# A helical minibinder against a rubrerythrin-domain protein

A phenylalanine, with two tyrosines nearby, marked the aromatic side of a helical binding site that was also rich in charged side chains. The target was a rubrerythrin diiron-binding domain-containing protein from Thermotogales, and the binder was a 64-residue miniprotein. The structures and binding outcomes here were all computed, with no measurements behind them.

Target sequence: MTGRELFNIAIKVESAGYAYYSKLSEKSTGQLKEFFKELAEQEREHAKRFEELMKKYQEDQSLATWQNEEVSGYAETYAKAFIFPEIENETVPETIFGALKKAIEVEKDSIIYYNEIKQIVPDPKPIEEIINEEKEHLRKLSEKLQSEDLSTYSEGSMI

Starting binder: SMTISQELKEMFDETLRNRAKLRRLGREGADPELVRAAVRKLRKSAGELLELIIFMEEVERRQQ

Predicted structure:
Amino acid sequence: MTGRELFNIAIKVESAGYAYYSKLSEKSTGQLKEFFKELAEQEREHAKRFEELMKKYQEDQSLATWQNEEVSGYAETYAKAFIFPEIENETVPETIFGALKKAIEVEKDSIIYYNEIKQIVPDPKPIEEIINEEKEHLRKLSEKLQSEDLSTYSEGSMI
Amino acid sequence: SMTISQELKEMFDETLRNRAKLRRLGREGADPELVRAAVRKLRKSAGELLELIIFMEEVERRQQ
């Protein structure tokens, strides 16, 4: 798998995240709707940032010469085992609890994957910035999930 | 009774071991099922480590 293909996967991951959070926002009301809308827009921005990085490195030929068979083979296998199935699964869980749990797993998977892309690029800083933003998503999702557990499923239901 | 710092260290070491195993299997062209099992193990340990790191960062943020 080439470096370009690894970036294409990242772009697909972020685009799927945008679609997922947009669907959650459409099915939500009030503060929960705004919460998912903000996450959706950040995922769209991340997709654009990955597109620009891919373009930069293609023009610079950095990705064409920066192949690590060990890293690329492992990243491809990770994407096939976990990332591609989640991208192809367009279903939205029936409960807000299920929707948040799925979102948390996707955020973890993307962070793990982006940490591997970071290792094959000349300048890891732009990818580190995206990773930190995804970690903030994970924190916010986890807090929301804990609040839903403590306060029961009483409001903004997608059920 | 394990401390948070000791738990972080153990989870980090486990994740490093899981990553190293997956890299070896990739270099060797191992059977796809062995590779998938190694990926699942890495995913689990890395996910748990990530959750602990985020918890610790939130604690530090609140102490500022």
């Amino acid at each position: 798998m080439t470096g370009r293909e690894l970036f294409n996967i990242a772009i697909k991951v972020e685009s799927a995240g945008y679609a997922y959070y947009s669907k959650l926002s459409e099915k939500s009301t009030g503060q929960l709707k705004e919460f998912f809308k903000e996450l959706a827009e950040q995922e769209r921005e991340h997709a654009k940032r990955f597109e620009e990085l891919m373009k930069k490195y293609q023009e610079d030929q950095s990705l064409a010469t920066w192949q690590n068979e060990e890293v690329s083979g492992y990243a491809e296998t990770y994407a096939k085992a976990f990332i591609f199935p989640e991208i192809e699964n367009e279903t939205v869980p029936e409960t807000i609890f299920g929707a948040l749990k799925k979102a948390i797993e996707v955020e973890k998977d993307s962070i793990i994957y982006y940490n591997e892309i970071k290792q094959i690029v000349p300048d890891p800083k732009p990818i580190e910035e995206i990773i930190n933003e995804e970690k903030e998503h994970l924190r916010k999702l986890s807090e929301k999930l804990q609040s839903e557990d403590l306060s029961t499923y009483s409001e903004g239901s997608m059920i | 009774s394990m401390t948070i710092s000791q738990e972080l260290k153990e989870m980090f070491d486990e994740t490093l071991r899981n990553r190293a195993k997956l890299r070896r299997l990739g270099r060797e062209g191992a059977d796809p099922e062995l590779v998938r099992a190694a990926v699942r193990k890495l995913r689990k340990s890395a996910g748990e480590l990530l959750e602990l790191i985020i918890f610790m960062e939130e604690v530090e943020r609140r102490q500022q």

Binder helix 1 set L22 against target Y74 and reached target E70, E116 and Q119 with arginines. Helix 2 ran from target T77, Y78 and F82, past K108 and I112, to K135, L138 and R139. Each mutant was made from the current lead, initially the starting binder, and compared with it.

## The C-terminal half of helix 2

E57R left predicted binding about the same. Binder E57 had formed a salt bridge with target K135, whereas the arginine only grazed that lysine. The hydrogen bond from binder R19 to target Q119 and the packing of binder L50 against target L138 also disappeared. Tolerance of a charge reversal suggested that the bridge contributed little, and the current lead stayed.

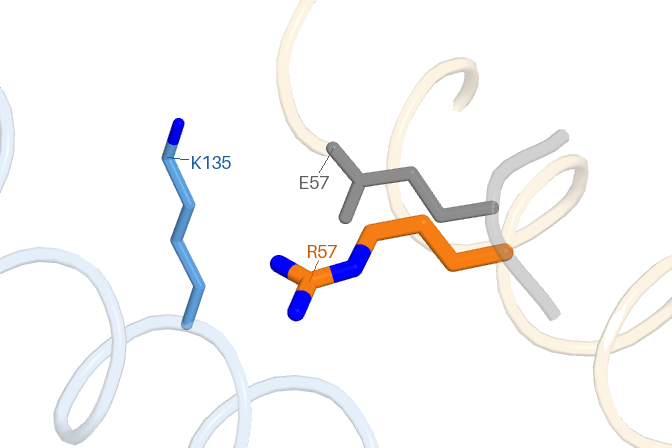
E57R beside target K135, with the old side chain in gray, the new one in orange and the target residue in blue. Only one of the repeated predictions is pictured each time, with dashes for its possible hydrogen bonds; the text counts only contacts that most of the models share.

E57Q came out roughly level in the prediction and was not kept. The neutral glutamine found no lasting partner, and the same neighbouring contacts were lost, along with the bridge from binder R27 to target E70. Ion pairs at a protein surface compete with water, which may explain why the pair with target K135 was dispensable.

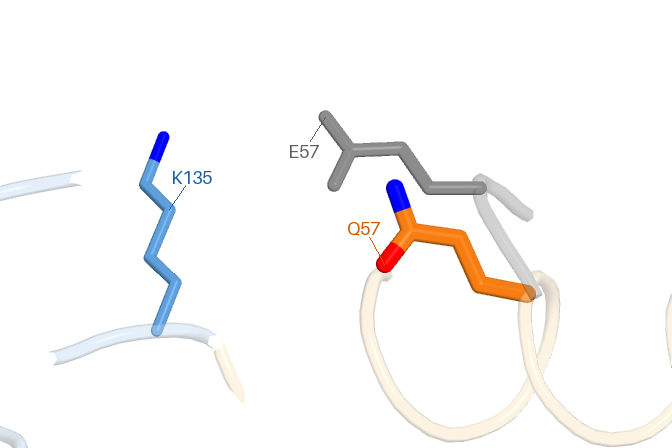
Binder replacement E57Q next to target K135.

L50H was predicted to weaken binding greatly. The leucine had rested against target K108, I111 and L138, but with histidine the binder could not be placed reliably. A rigid, polar ring probably suited this mostly hydrocarbon surface poorly.

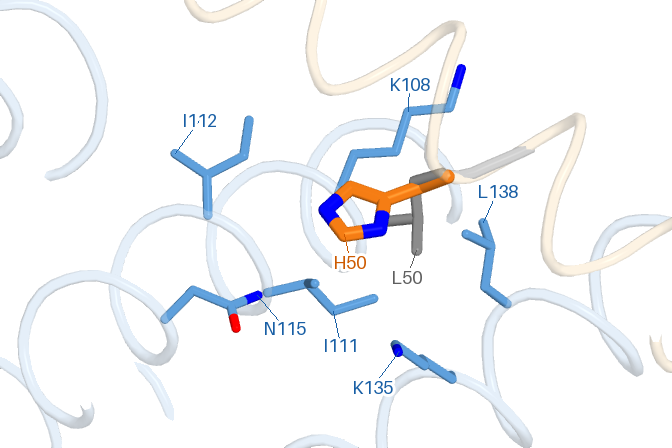
L50H among target K108, I111, I112, N115, K135 and L138.

E58I came out far ahead in the prediction and became the current lead. The glutamate's salt bridge with target R139 gave way to isoleucine packing against target S142 and E143. Elsewhere, binder V35, R36 and R61 gained packing with target Y74, T77 and R139, respectively, while binder R19, L50 and I54 lost their respective contacts with target Q119, L138 and K135. Such widespread changes suggested that the branched, nonpolar side chain let the whole binder settle differently, so the benefit may not have been purely local.

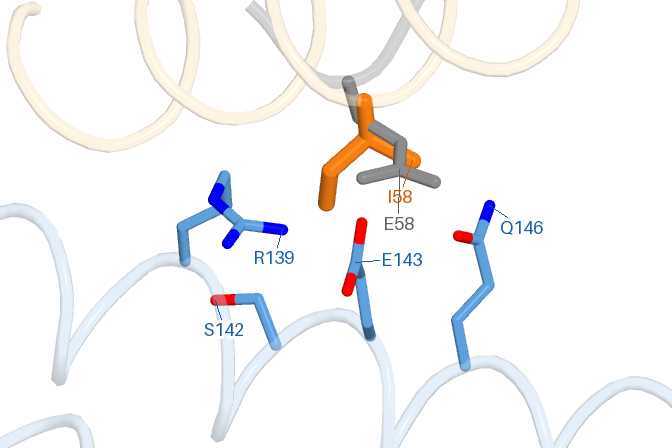
E58I near target R139, S142, E143 and Q146, with the old binder superimposed on the new pose.

With E51D, predicted binding was essentially unchanged. Binder E51 had packed against target K108 and formed a salt bridge with it, while lying near the like charge of target E105. The shorter aspartate kept only the bridge, so lost packing and reduced repulsion may have cancelled. E51 was retained.

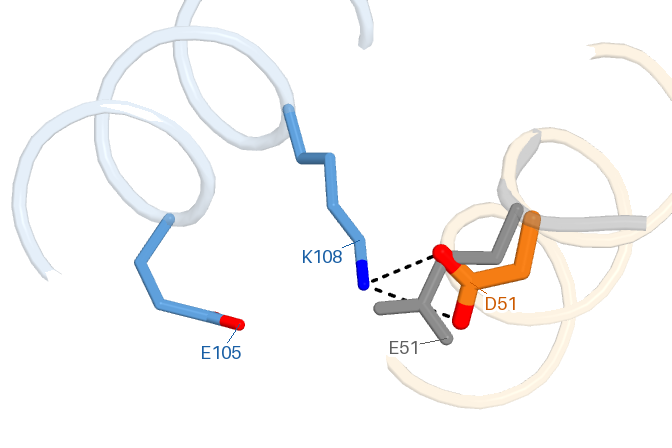
E51D with target E105 and K108.

Predicted binding was far weaker for L50R. In the current lead, the leucine lay against target I111 and K108, and the mutant yielded no dependable binding arrangement. A long, positive side chain beside a target lysine and isoleucine was a plausible cause.

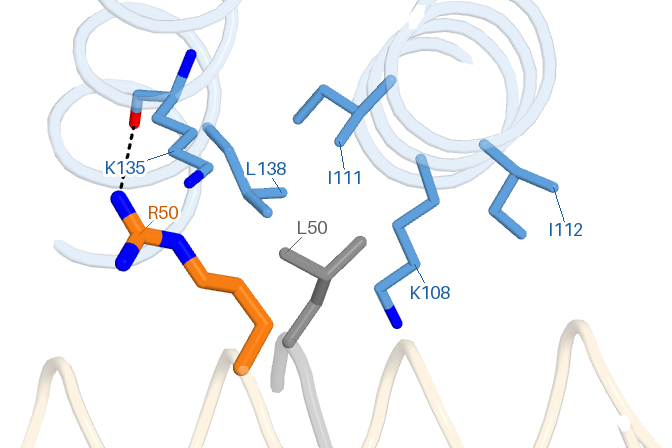
L50R amid target K108, I111, I112, K135 and L138.

## Helix 1 and target E70

R27Y came out behind in the prediction. Binder R27 had both packed against target E70 and paired with its charge, whereas tyrosine made no persistent contact. Binder R23 also stopped packing against target Y74. The aromatic ring apparently could not stand in for a flexible cation facing this acidic residue.

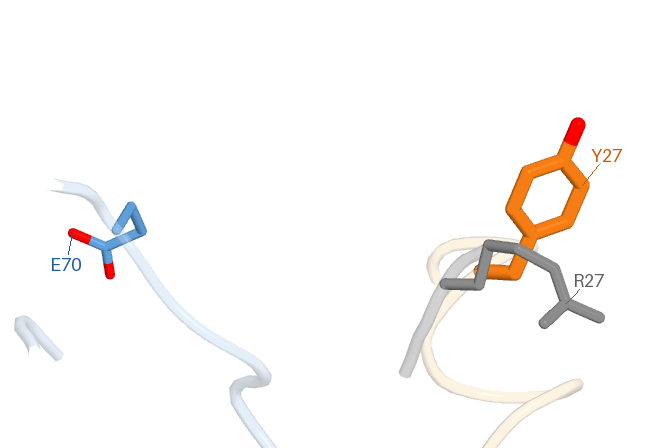
Binder replacement R27Y beside target E70.

## The middle of helix 2

L50Q was predicted to weaken binding sharply. Glutamine still lay against target K108 but no longer against I111, and on helix 1, binder R23 lost its hydrogen bond to target Q119 while binder R27 lost hold of target E70. Even at a size close to leucine's, a polar side chain seemed a poor match here.

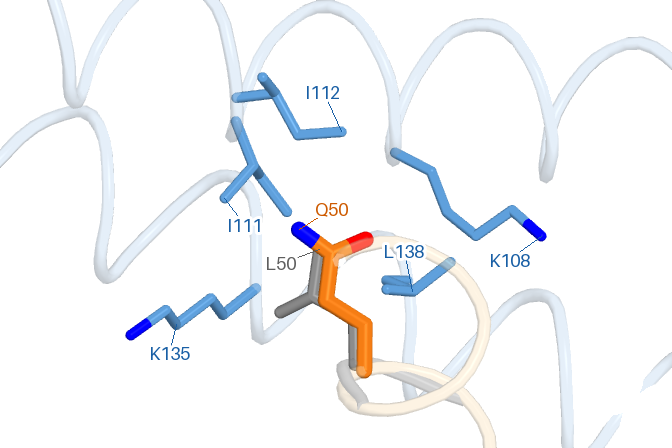
L50Q with target K108, I111, I112, K135 and L138.

L50F also fell far behind in the prediction. Phenylalanine kept the leucine's contacts with target K108 and I111 and added I112 and L138, although binder R23 lost its packing against target Y74. The contacts alone did not explain so large a drop. Taken with the histidine, arginine and glutamine mutants, it suggested that the position needed leucine's size and shape as well as its hydrophobicity.

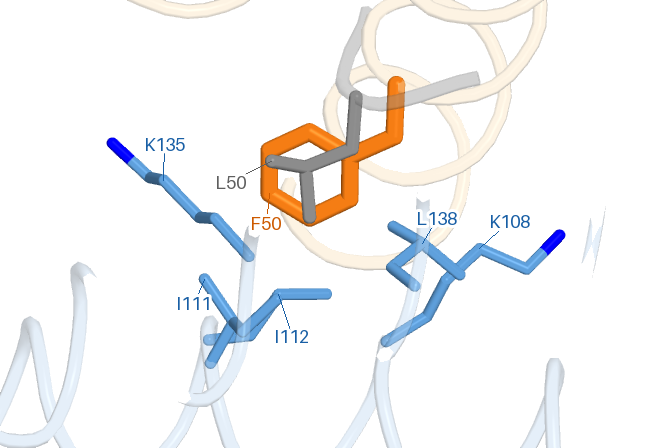
L50F alongside target K108, I111, I112, K135 and L138.

For R43D, predicted binding was much weaker. Binder R43 had lain against target Y78 and F82 while forming salt bridges with target E105 and D109, and no trustworthy pose emerged with aspartate. Arginine can cover aromatic rings and still deliver a positive charge to nearby acids. Aspartate probably lacked the reach for the rings and was repelled by the acids.

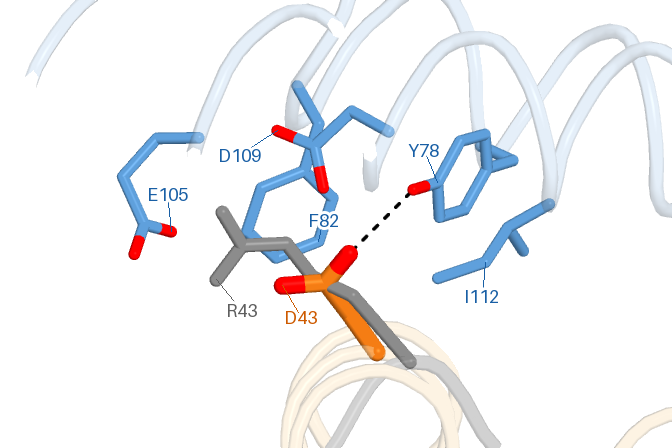
R43D among target Y78, F82, E105, D109 and I112.

G47E came out far behind the current lead in the prediction. The glycine had only brushed target K108 and I112, and the mutant's placement was uncertain. Sparse contact need not mean spare room: glycine may have allowed a close approach of the helix that glutamate obstructed, with possible repulsion from target E105 as well.

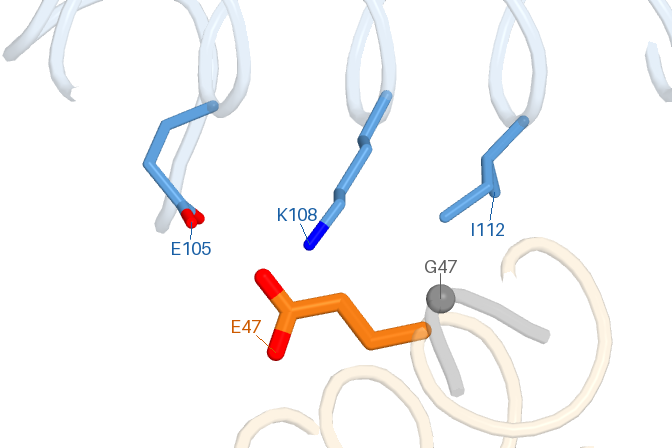
G47E facing target E105, K108 and I112.

I54A was predicted to strengthen binding and joined E58I in the current lead. Isoleucine had packed against target L138 and R139, and alanine kept only L138. However, binder E57 now packed against target R139, and new salt bridges linked binder R43 to target E86 and binder R61 to target E136. The smaller side chain may have let its neighbours fit better, and alanine's preference for helices could also have helped.

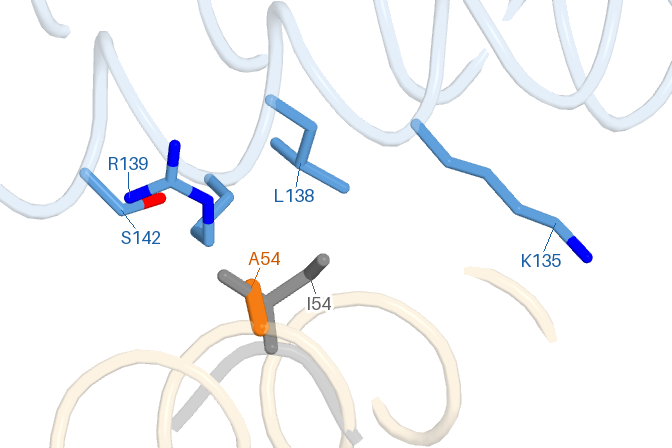
I54A near target K135, L138, R139 and S142.

R43Q made predicted binding far weaker. Glutamine packed against target F82 and I112 and hydrogen-bonded to D109, but gave up the arginine's contact with Y78 and its bridges to E86, E105 and D109. Binder R19, R27 and V39 also lost packing with target E116, E70 and T77, respectively. With both an acid and a neutral amide faring badly, positive charge and length appeared to matter at this position.

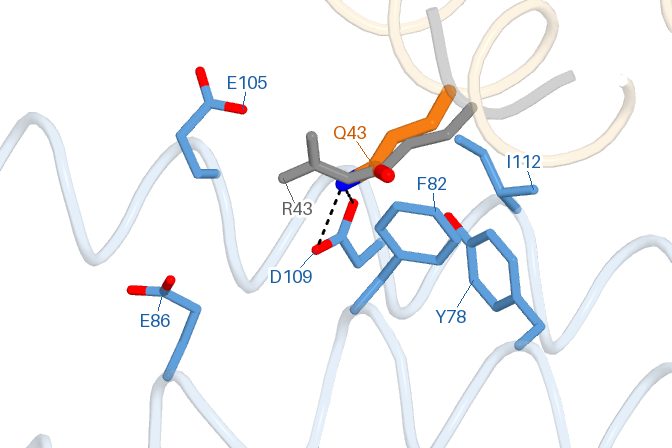
R43Q with target Y78, F82, E86, E105, D109 and I112.

## The edges of the interface

G26H made little difference to predicted binding and was not carried forward. Glycine had made only glancing contact with target E70, while histidine packed against target G73 and Y74 and hydrogen-bonded to the G73 backbone. Losses elsewhere may have offset these gains: the hydrogen bond from binder R23 to target Q119 went, as did the packing of binder R27 and R43 against target E70 and D109, respectively.

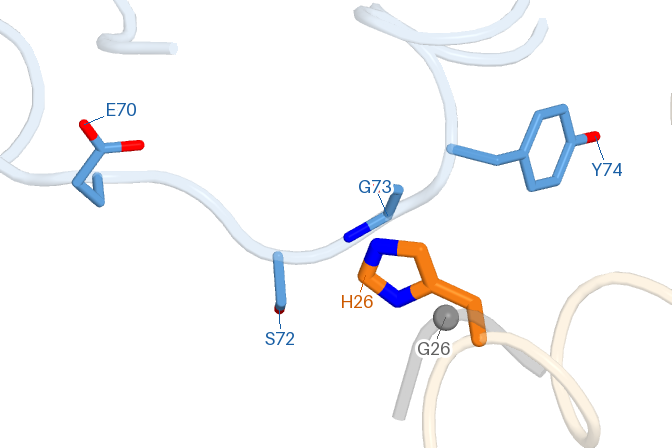
G26H beside target E70, S72, G73 and Y74.

The prediction put R61W far behind. Binder R61 had bridged to target E136 and packed against target R139 despite their like charges. Tryptophan merely skimmed target E143, and binder A54 lost contact with target L138. The bulky ring seemed to remove a useful charge pair without finding a surface to cover.

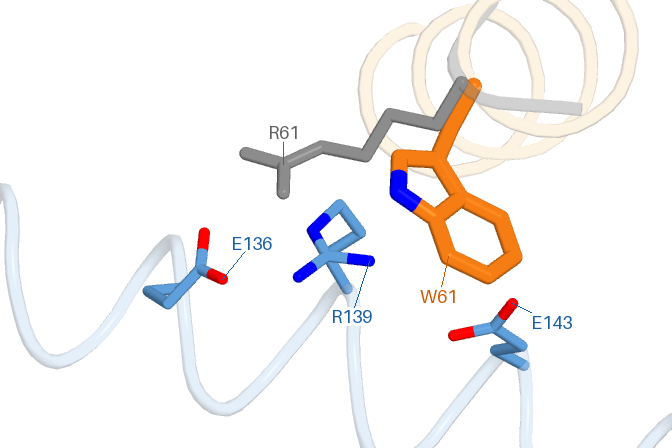
R61W near target E136, R139 and E143.

I53E ran about even with the current lead in the prediction and was not adopted. Isoleucine had no stable target contact, whereas glutamate formed a salt bridge with target K135. Binder R43 meanwhile lost its packing against target D109. As with the replacements at binder position 57, pairing with this lysine appeared to be worth little.

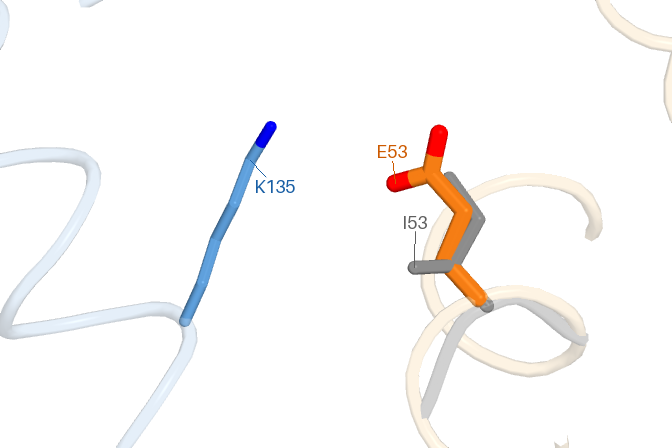
Binder replacement I53E next to target K135.

## The interface as a whole

The best design carried E58I+I54A, and its predicted binding was far stronger than that of the starting binder, with a confidently modelled interface.

Final binder: SMTISQELKEMFDETLRNRAKLRRLGREGADPELVRAAVRKLRKSAGELLELIAFMEIVERRQQ

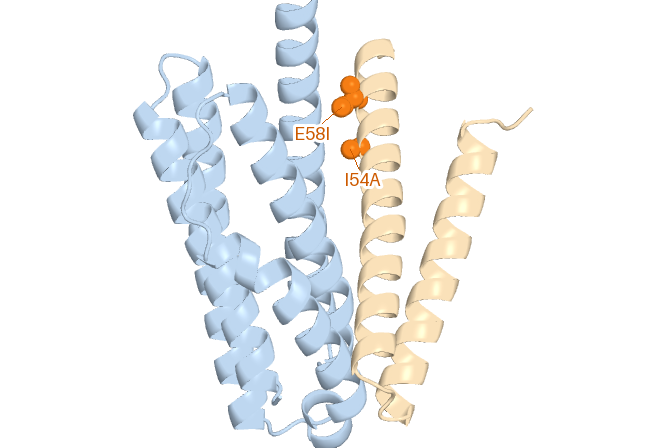
The final complex, with the target in pale blue, the binder in pale orange and the side chains changed by E58I+I54A as orange spheres.

The predictions favored an interface anchored in the middle of binder helix 2. Position 43 called for arginine, lying against target Y78 and F82 and pairing with target E86, E105 and D109. Position 50 called for leucine against target K108 and I111, and glycine was much preferred to glutamate at nearby position 47. Toward the binder's C terminus, the favored pattern was a small alanine at 54 against target L138, a nonpolar isoleucine at 58 against target S142 and E143, and arginine at 61 reaching target E136. On helix 1, arginine at 27 suited target E70 better than tyrosine did. Binder R19, L22, R23, V35, V39, R40 and A46 also made contacts, but their preferences were not tested.

The replacements to avoid, by these predictions, were acidic or neutral polar residues at binder position 43, polar, charged or aromatic residues at 50, a large acid at 47, and aromatic rings in place of the arginines at 27 and 61. Binder positions 26, 51, 53 and 57 tolerated the replacements tried, and a salt bridge to target K135 brought no clear predicted benefit.